# Interface chemistry of a minibinder against a cupin type-2 domain-containing protein

The target is a cupin type-2 domain-containing protein from Actinomycetota.

Target sequence: MTEPADAHRTIRLGPRQTLTVLSSTPDALELECVWQPGTPPPTHWHPTQHEHFDVLEGELTVVLDGDQRVLAAGDALDIPPRTAHRMWNAGSDPCRASWTVRPAERTEELFRTMARRPGPLAKLGVLWRFRNELRLGSPRR

Starting binder sequence: EEEEEEEDEEEEEEEEELDRAESQAIKAVLKEWKRNGRTKSPRELAQMILRLLKRNIHFPDEEDEDYFAMLLELFFEEVEEEEEQ

Co-folded model of the target and the binder:
Amino acid sequence: MTEPADAHRTIRLGPRQTLTVLSSTPDALELECVWQPGTPPPTHWHPTQHEHFDVLEGELTVVLDGDQRVLAAGDALDIPPRTAHRMWNAGSDPCRASWTVRPAERTEELFRTMARRPGPLAKLGVLWRFRNELRLGSPRR
Amino acid sequence: EEEEEEEDEEEEEEEEELDRAESQAIKAVLKEWKRNGRTKSPRELAQMILRLLKRNIHFPDEEDEDYFAMLLELFFEEVEEEEEQ
Repeated sequence: MTEPADAHRTIRLGPRQTLTVLSSTPDALELECVWQPGTPPPTHWHPTQHEHFDVLEGELTVVLDGDQRVLAAGDALDIPPRTAHRMWNAGSDPCRASWTVRPAERTEELFRTMARRPGPLAKLGVLWRFRNELRLGSPRR
Repeated sequence: EEEEEEEDEEEEEEEEELDRAESQAIKAVLKEWKRNGRTKSPRELAQMILRLLKRNIHFPDEEDEDYFAMLLELFFEEVEEEEEQ
């Protein structure tokens, strides 16, 4: 028996965030993300990757280098490498956006590994292993 | 459910993963910390482990070293919080 195809494309990063992998090539990881209402996640940044978001439905709250904005349907956002950010849905309805990571690097693998919800020691190892894709905190100046 | 430890040496991922020796060093310090009534802070424990592991881990620059230390500190903070529940 085979599993449904969309189960392999879907990544549940947490109870409030579900990703669908639309395309994965070395040049780009293309996703659709749904954020359920929730609270701010930890701040993070990417050493080399550029991210682009297009909000399709609902609202997404973003903090970029300490500046908070709310993006609504039709709004877009570019996040350059080495830019501290976090985003979440502070509203009451689901938010959906397209999300592109360039270059893709190992980011899909990182998301799938974190979706397995590793315990604290394993999580330390995952975050260290994928430190070229994502780092918690803020970059040095 | 018990989480399985990482496999013995992965192929060619050089210094980007915790290997078995690194994991065992962290576990040993954690075990002693719990046995000794948690006399050191997460920050102090992170610095202890960093000193031990620098003999075996090559940190290309100070940003990487500081990041690893931050991850260690967060690990001990998380463990401490779970036990306060």

All structures and binding effects described here are predicted by computation; none is measured in the laboratory.

## The binder's third helix and N-terminal loop

Given p.Glu13Asp/p.Leu72Lys/p.Phe75Asp, the first variant is expected to bind far more weakly than the starting design, the initial incumbent. In the binder's third helix, Leu72 rests on target Leu124, and Phe75 covers target Pro120, Leu121 and Leu124; binder Glu13 has no stable partner. The variant finds no reliable placement, plausibly because two charges now face a nonpolar surface.

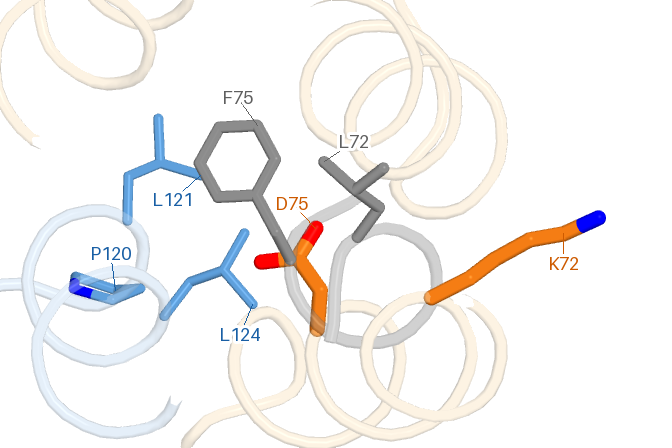
Binder replacements p.Phe75Asp/p.Leu72Lys beside target Pro120, Leu121 and Leu124, with old side chains gray, new ones orange and target residues blue. In every panel, a dashed line is a polar contact in that particular model; the text follows the consensus of the predictions, so the two can differ.

The next step, p.Glu13Arg/p.Glu78Asp, likely leaves binding on par with the incumbent. Binder position 13 remains unengaged, while the shorter Asp78 keeps both the packing on target Pro120 and the salt bridge to target Lys123. Either acid seems to serve, and the incumbent stays.

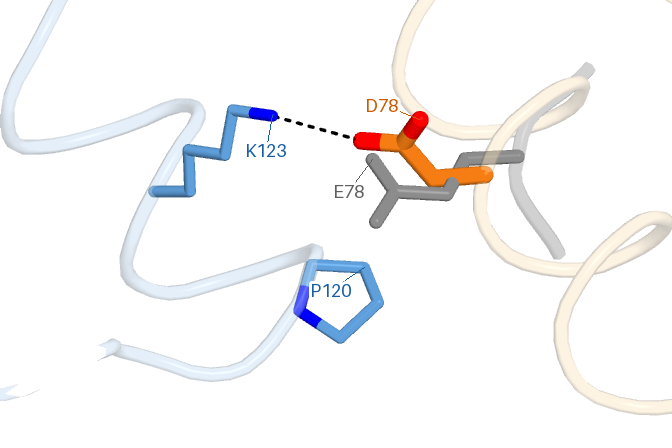
Binder p.Glu78Asp with target Pro120 and Lys123.

Affinity following p.Glu17Phe/p.Leu72Arg is predicted to decrease sharply, and no dependable complex emerges. The binder's loop loses an acid lying against target Arg129, and a charge again replaces the leucine facing target Leu124. Either could be responsible.

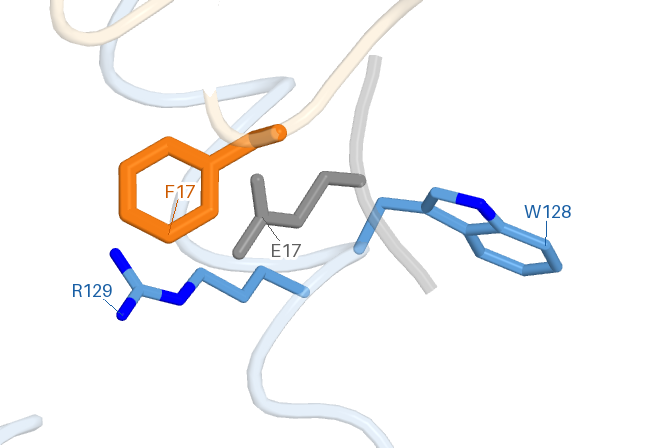
Binder p.Glu17Phe, overlaid on the incumbent's pose, with target Trp128 and Arg129.

On this prediction, p.Glu3Asp/p.Asp66Glu/p.Phe68Asn would make binding about the same, leaving the incumbent in place. Binder position 3 makes no steady contact, and Glu66 preserves the salt bridge to target Arg140. Asn68 still lies against target Trp128, although binder Leu72 parts from target Leu124. An aromatic ring at 68 thus appears dispensable.

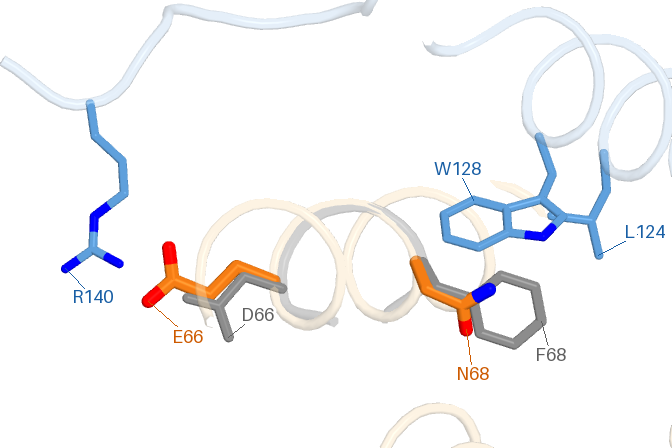
Binder p.Phe68Asn/p.Asp66Glu with target Leu124, Trp128 and Arg140.

Through p.Leu18Val/p.Phe68Met the binder is modified at two nonpolar contacts, and its computed affinity falls steeply. Binder Leu18 reaches from the loop to target Leu124 and Gly125, while Phe68 meets target Trp128. Valine may be too short, but without a trustworthy pose the two effects cannot be separated.

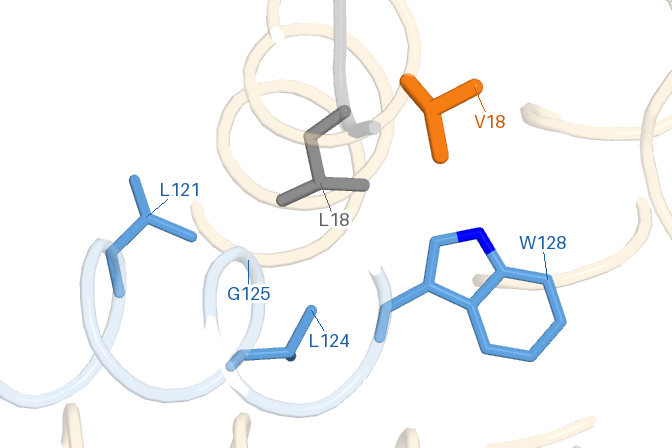
Binder p.Leu18Val, overlaid on the incumbent's pose, with target Leu121, Leu124, Gly125 and Trp128.

Given p.Glu17Asp/p.Leu71Met, the variant is expected to fall short of the incumbent. The shorter Asp17 no longer holds target Arg129, and Met71 keeps target Leu127 but trades Trp128 for Leu124. Binder Tyr67 also loses its hydrogen bond to the backbone of target Leu136. Even conservative replacements seem able to disturb the fit.

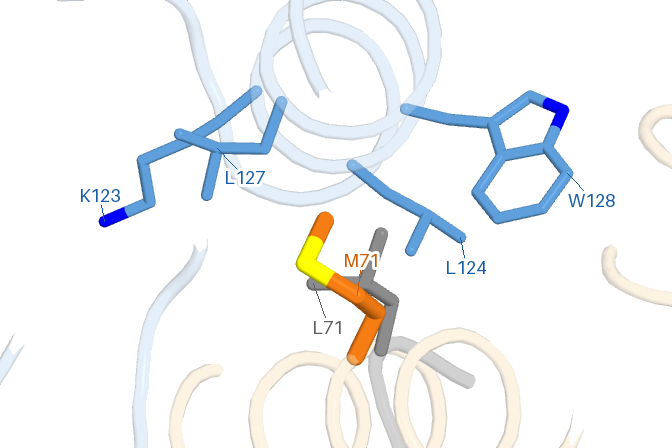
Binder p.Leu71Met with target Lys123, Leu124, Leu127 and Trp128.

## Around the target's Leu121, Trp128 and arginines

With p.Glu12Lys/p.Glu13Asp/p.Lys27Leu, the design is likely a better binder, and it becomes the incumbent. Binder Lys12 has no steady partner, and Asp13 only grazes target Arg129. In the binder's first helix, Leu27 takes over lysine's contact with target Leu121. Pairing two leucines is chemically sensible, though no replacement here is tested alone.

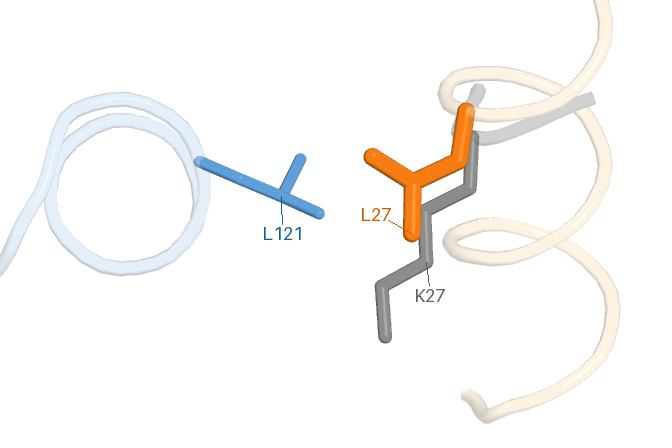
Binder p.Lys27Leu with target Leu121.

Affinity following p.Glu6Gln/p.Phe68Met, with the new incumbent as reference, is modelled to decrease. Binder position 6 stays free, and Met68 still touches target Trp128. The loop contacts change, however: binder Glu16 loses its salt bridge to target Arg106, and Glu17 yields its salt bridge with target Arg129 to binder Asp19. The exchange apparently does not compensate.

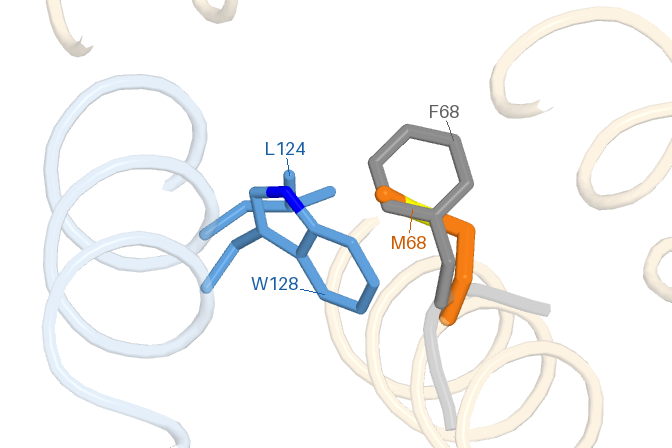
Binder p.Phe68Met with target Leu124 and Trp128.

On this prediction, p.Asp13Lys/p.Glu63Met/p.Leu72Ile would make binding much weaker. Binder Met63 retains packing on target Trp45 but cannot reproduce glutamate's salt bridge to target Arg82. Ile72 sits against target Leu124, while Lys13 finds no partner. The binder shifts and loses the Glu16 and Glu17 salt bridges too, suggesting a broad electrostatic cost.

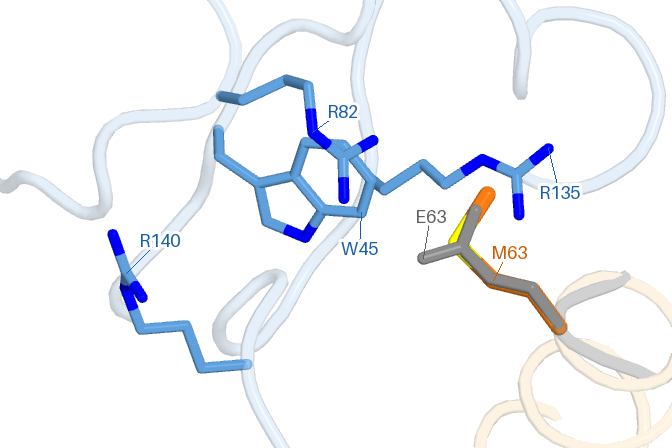
Binder p.Glu63Met with target Trp45, Arg82, Arg135 and Arg140.

The binder next receives p.Glu16Tyr/p.Leu18Val/p.Met70Glu, and its predicted affinity falls. Tyr16 gives up the salt bridge to target Arg106 and merely brushes Arg129. Val18 scarcely reaches target Leu124 and Gly125, and charged Glu70 makes little of methionine's contact with target Leu136. The pose moves, separating binder Asp66 from target Arg140, so the cost may well be shared.

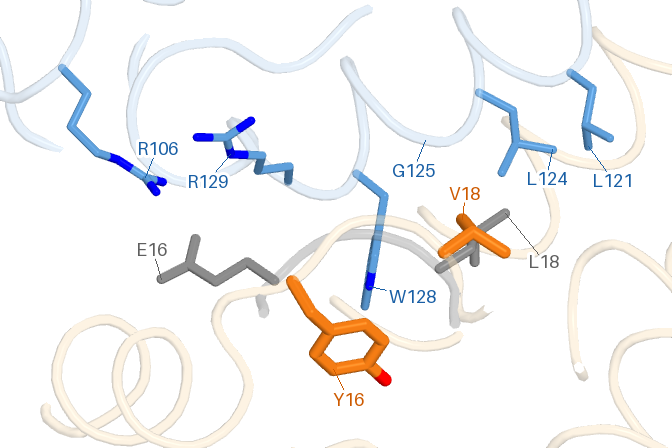
Binder p.Glu16Tyr/p.Leu18Val with target Arg106, Leu121, Leu124, Gly125, Trp128 and Arg129.

Given p.Glu63Arg/p.Leu72Gln, the variant is expected to trail the incumbent by a wide margin, with no credible binding arrangement. Binder Arg63 would bring a positive charge toward target Arg82, and Gln72 a polar amide toward target Leu124. Both are plausible mismatches.

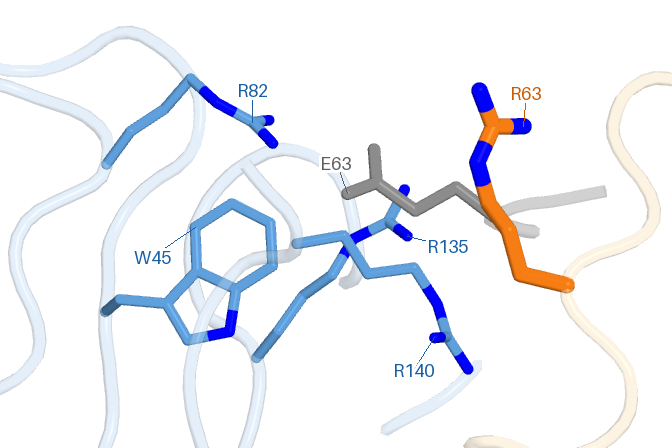
Binder p.Glu63Arg, overlaid on the incumbent's pose, with target Trp45, Arg82, Arg135 and Arg140.

## The binder's phenylalanines

The combination p.Phe59Val/p.Glu63Asp/p.Phe75Leu likely gives a much poorer binder. Leu75 maintains contact with target Pro120, Leu121 and Leu124, but Val59, in a binder loop, loses target Trp128. Asp63 leaves target Trp45 and Arg82 and only skims Arg135 and Arg140, suggesting that length matters alongside charge. The salt bridges of binder Glu16 and Glu17 also disappear.

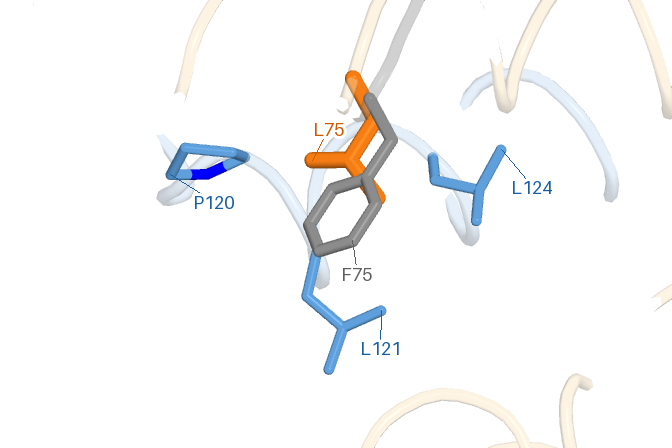
Binder p.Phe75Leu with target Pro120, Leu121 and Leu124.

Affinity following p.Phe59Leu/p.Leu74Ile is predicted to drop markedly. Binder position 74 remains marginal to target Leu136, whereas Leu59, like valine, fails to hold target Trp128. Binder Glu16, Leu18 and Ile26 lose target Arg106, Leu124 and Leu121, respectively. The missing ring is the likelier cause, although it is not isolated.

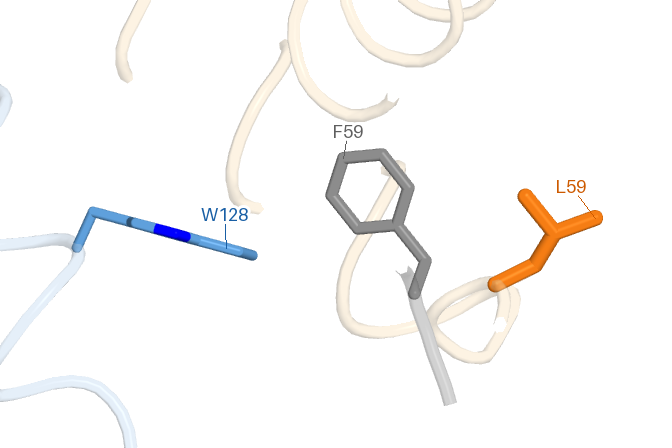
Binder p.Phe59Leu with target Trp128.

On this prediction, p.Glu16Phe/p.Phe68Val/p.Phe75Asn would weaken binding greatly, and the complex cannot be modelled with confidence. The binder loses its acid for target Arg106, presents a smaller group to Trp128, and offers an amide to the nonpolar patch at Pro120 and Leu121. Any of these could contribute.

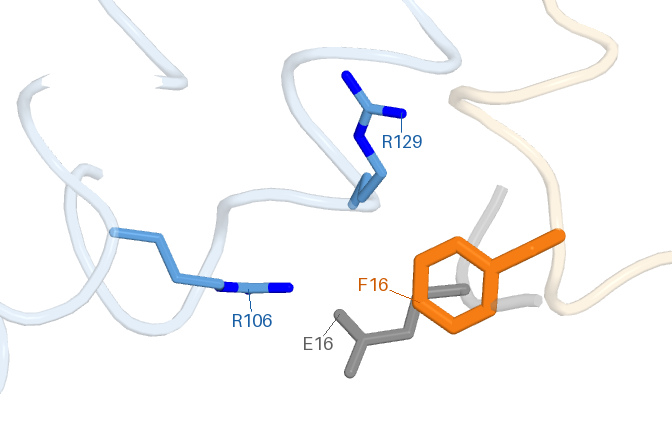
Binder p.Glu16Phe, overlaid on the incumbent's pose, with target Arg106 and Arg129.

## The binder's first helix and the surroundings of target Trp128

It is through p.Ser23Gln/p.Ala25Val that the binder's first helix is modified, and computed affinity rises, making this variant the incumbent. Gln23, like serine, is at the fringe of target Leu121, and Val25 has no steady target contact. Binder Leu18 exchanges target Gly125 for Trp128. That larger nonpolar partner may help, but the replaced residues' own contacts do not explain the gain.

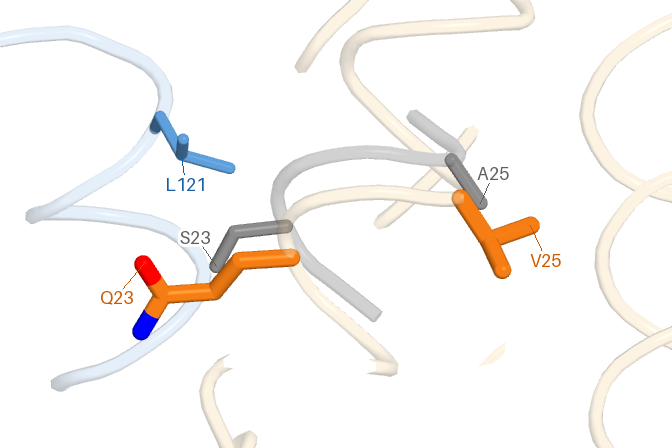
Binder p.Ser23Gln/p.Ala25Val with target Leu121.

Given p.Glu5Gly/p.Asp19Ile/p.Phe68Met, the variant is expected to fall far short of this incumbent. Binder Gly5 is unengaged, and Met68 stays on target Trp128. Ile19 lies against target Arg129, which now pairs with binder Glu15 and Glu22. These gains seemingly fail to offset binder Glu17 leaving Arg129 and Glu16 losing both target Arg106 and a backbone hydrogen bond to Arg131.

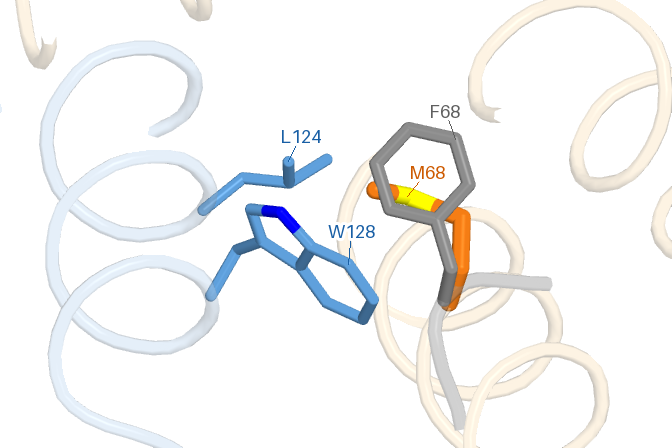
Binder p.Phe68Met with target Leu124 and Trp128.

A binder carrying p.Leu27Arg/p.Asp64Gly is likely level with the incumbent, which is retained. Arg27 still contacts target Leu121, presumably through its aliphatic stem, so leucine seems inessential there. Gly64 surrenders the salt bridge to target Arg135 without evident net cost.

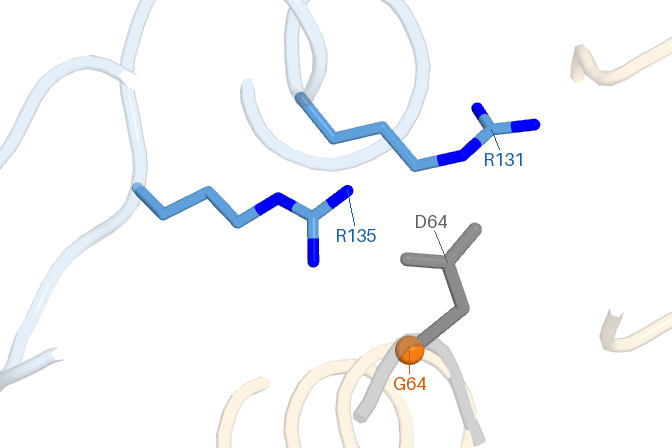
Binder p.Asp64Gly with target Arg131 and Arg135.

Affinity following p.Glu6Gln/p.Phe68Met, now on the updated incumbent, is predicted to decrease substantially. Binder Gln6 remains free and Met68 keeps target Trp128, which binder Leu50 also contacts. Once more, binder Glu16 and Glu17 release their target arginines.

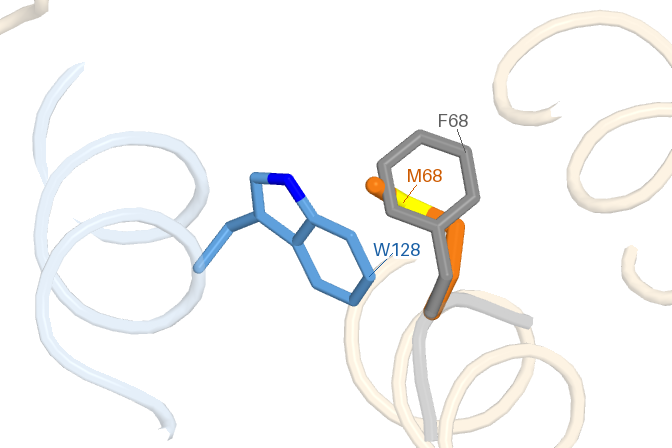
Binder p.Phe68Met with target Trp128.

On this prediction, p.Glu6Gln/p.Glu7Met/p.Phe68Met would make binding far weaker. Neither N-terminal replacement engages the target, and the same Glu16 and Glu17 contacts vanish although Met68 remains on target Trp128. Methionine at 68 is common to these losses, though never tested alone. Since asparagine is tolerated in the starting design, the inferred problem is methionine's particular fit rather than the absence of a ring.

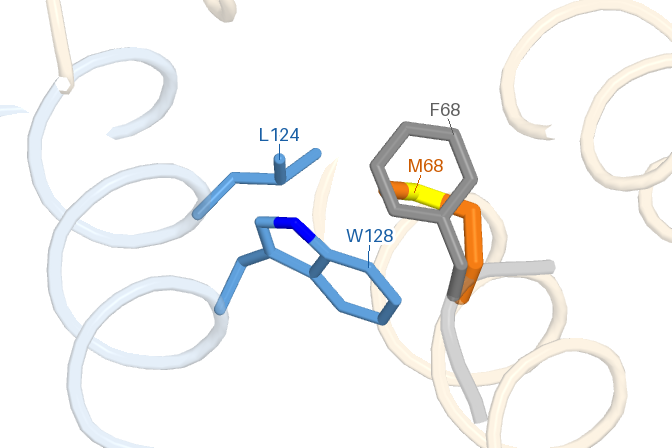
Binder p.Phe68Met with target Leu124 and Trp128.

## What the target asks of a binder

The best design carries p.Glu12Lys/p.Glu13Asp/p.Ser23Gln/p.Ala25Val/p.Lys27Leu. It is predicted to bind better than the start, with a confidently modelled interface.

Final binder sequence: EEEEEEEDEEEKDEEEELDRAEQQVILAVLKEWKRNGRTKSPRELAQMILRLLKRNIHFPDEEDEDYFAMLLELFFEEVEEEEEQ

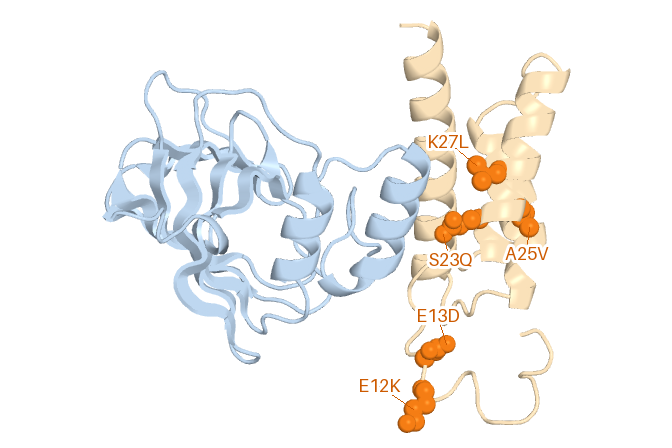
The final complex, with the target pale blue, the binder pale orange and side chains differing from the start as orange spheres.

The predictions favor nonpolar coverage of the target's helical surface from Pro120 to Trp128, supplied by binder Leu18, Ile26, Phe59, Leu71, Leu72 and Phe75, with phenylalanine retained at 68. Binder Tyr67 and Met70 extend this coverage to target Leu136. Around it, they favor acids that reach the target's basic residues: binder Glu16 for Arg106, Glu17 for Arg129, Glu63 for Arg82, Glu62 and Asp66 for Arg140, and Glu78 for Lys123. Either acid appears acceptable at 66 and 78, and positions 27 and 64 seem permissive.

Because the replacements come in groups, the cautions are inferences. The predictions disfavor polar or charged side chains at binder positions 72 and 75, smaller ones at 18 and 59, methionine at 68, and loss of glutamate at 16, 17 or 63. Both predicted gains leave these positions unchanged and come from the binder's periphery, in its first helix and the preceding loop.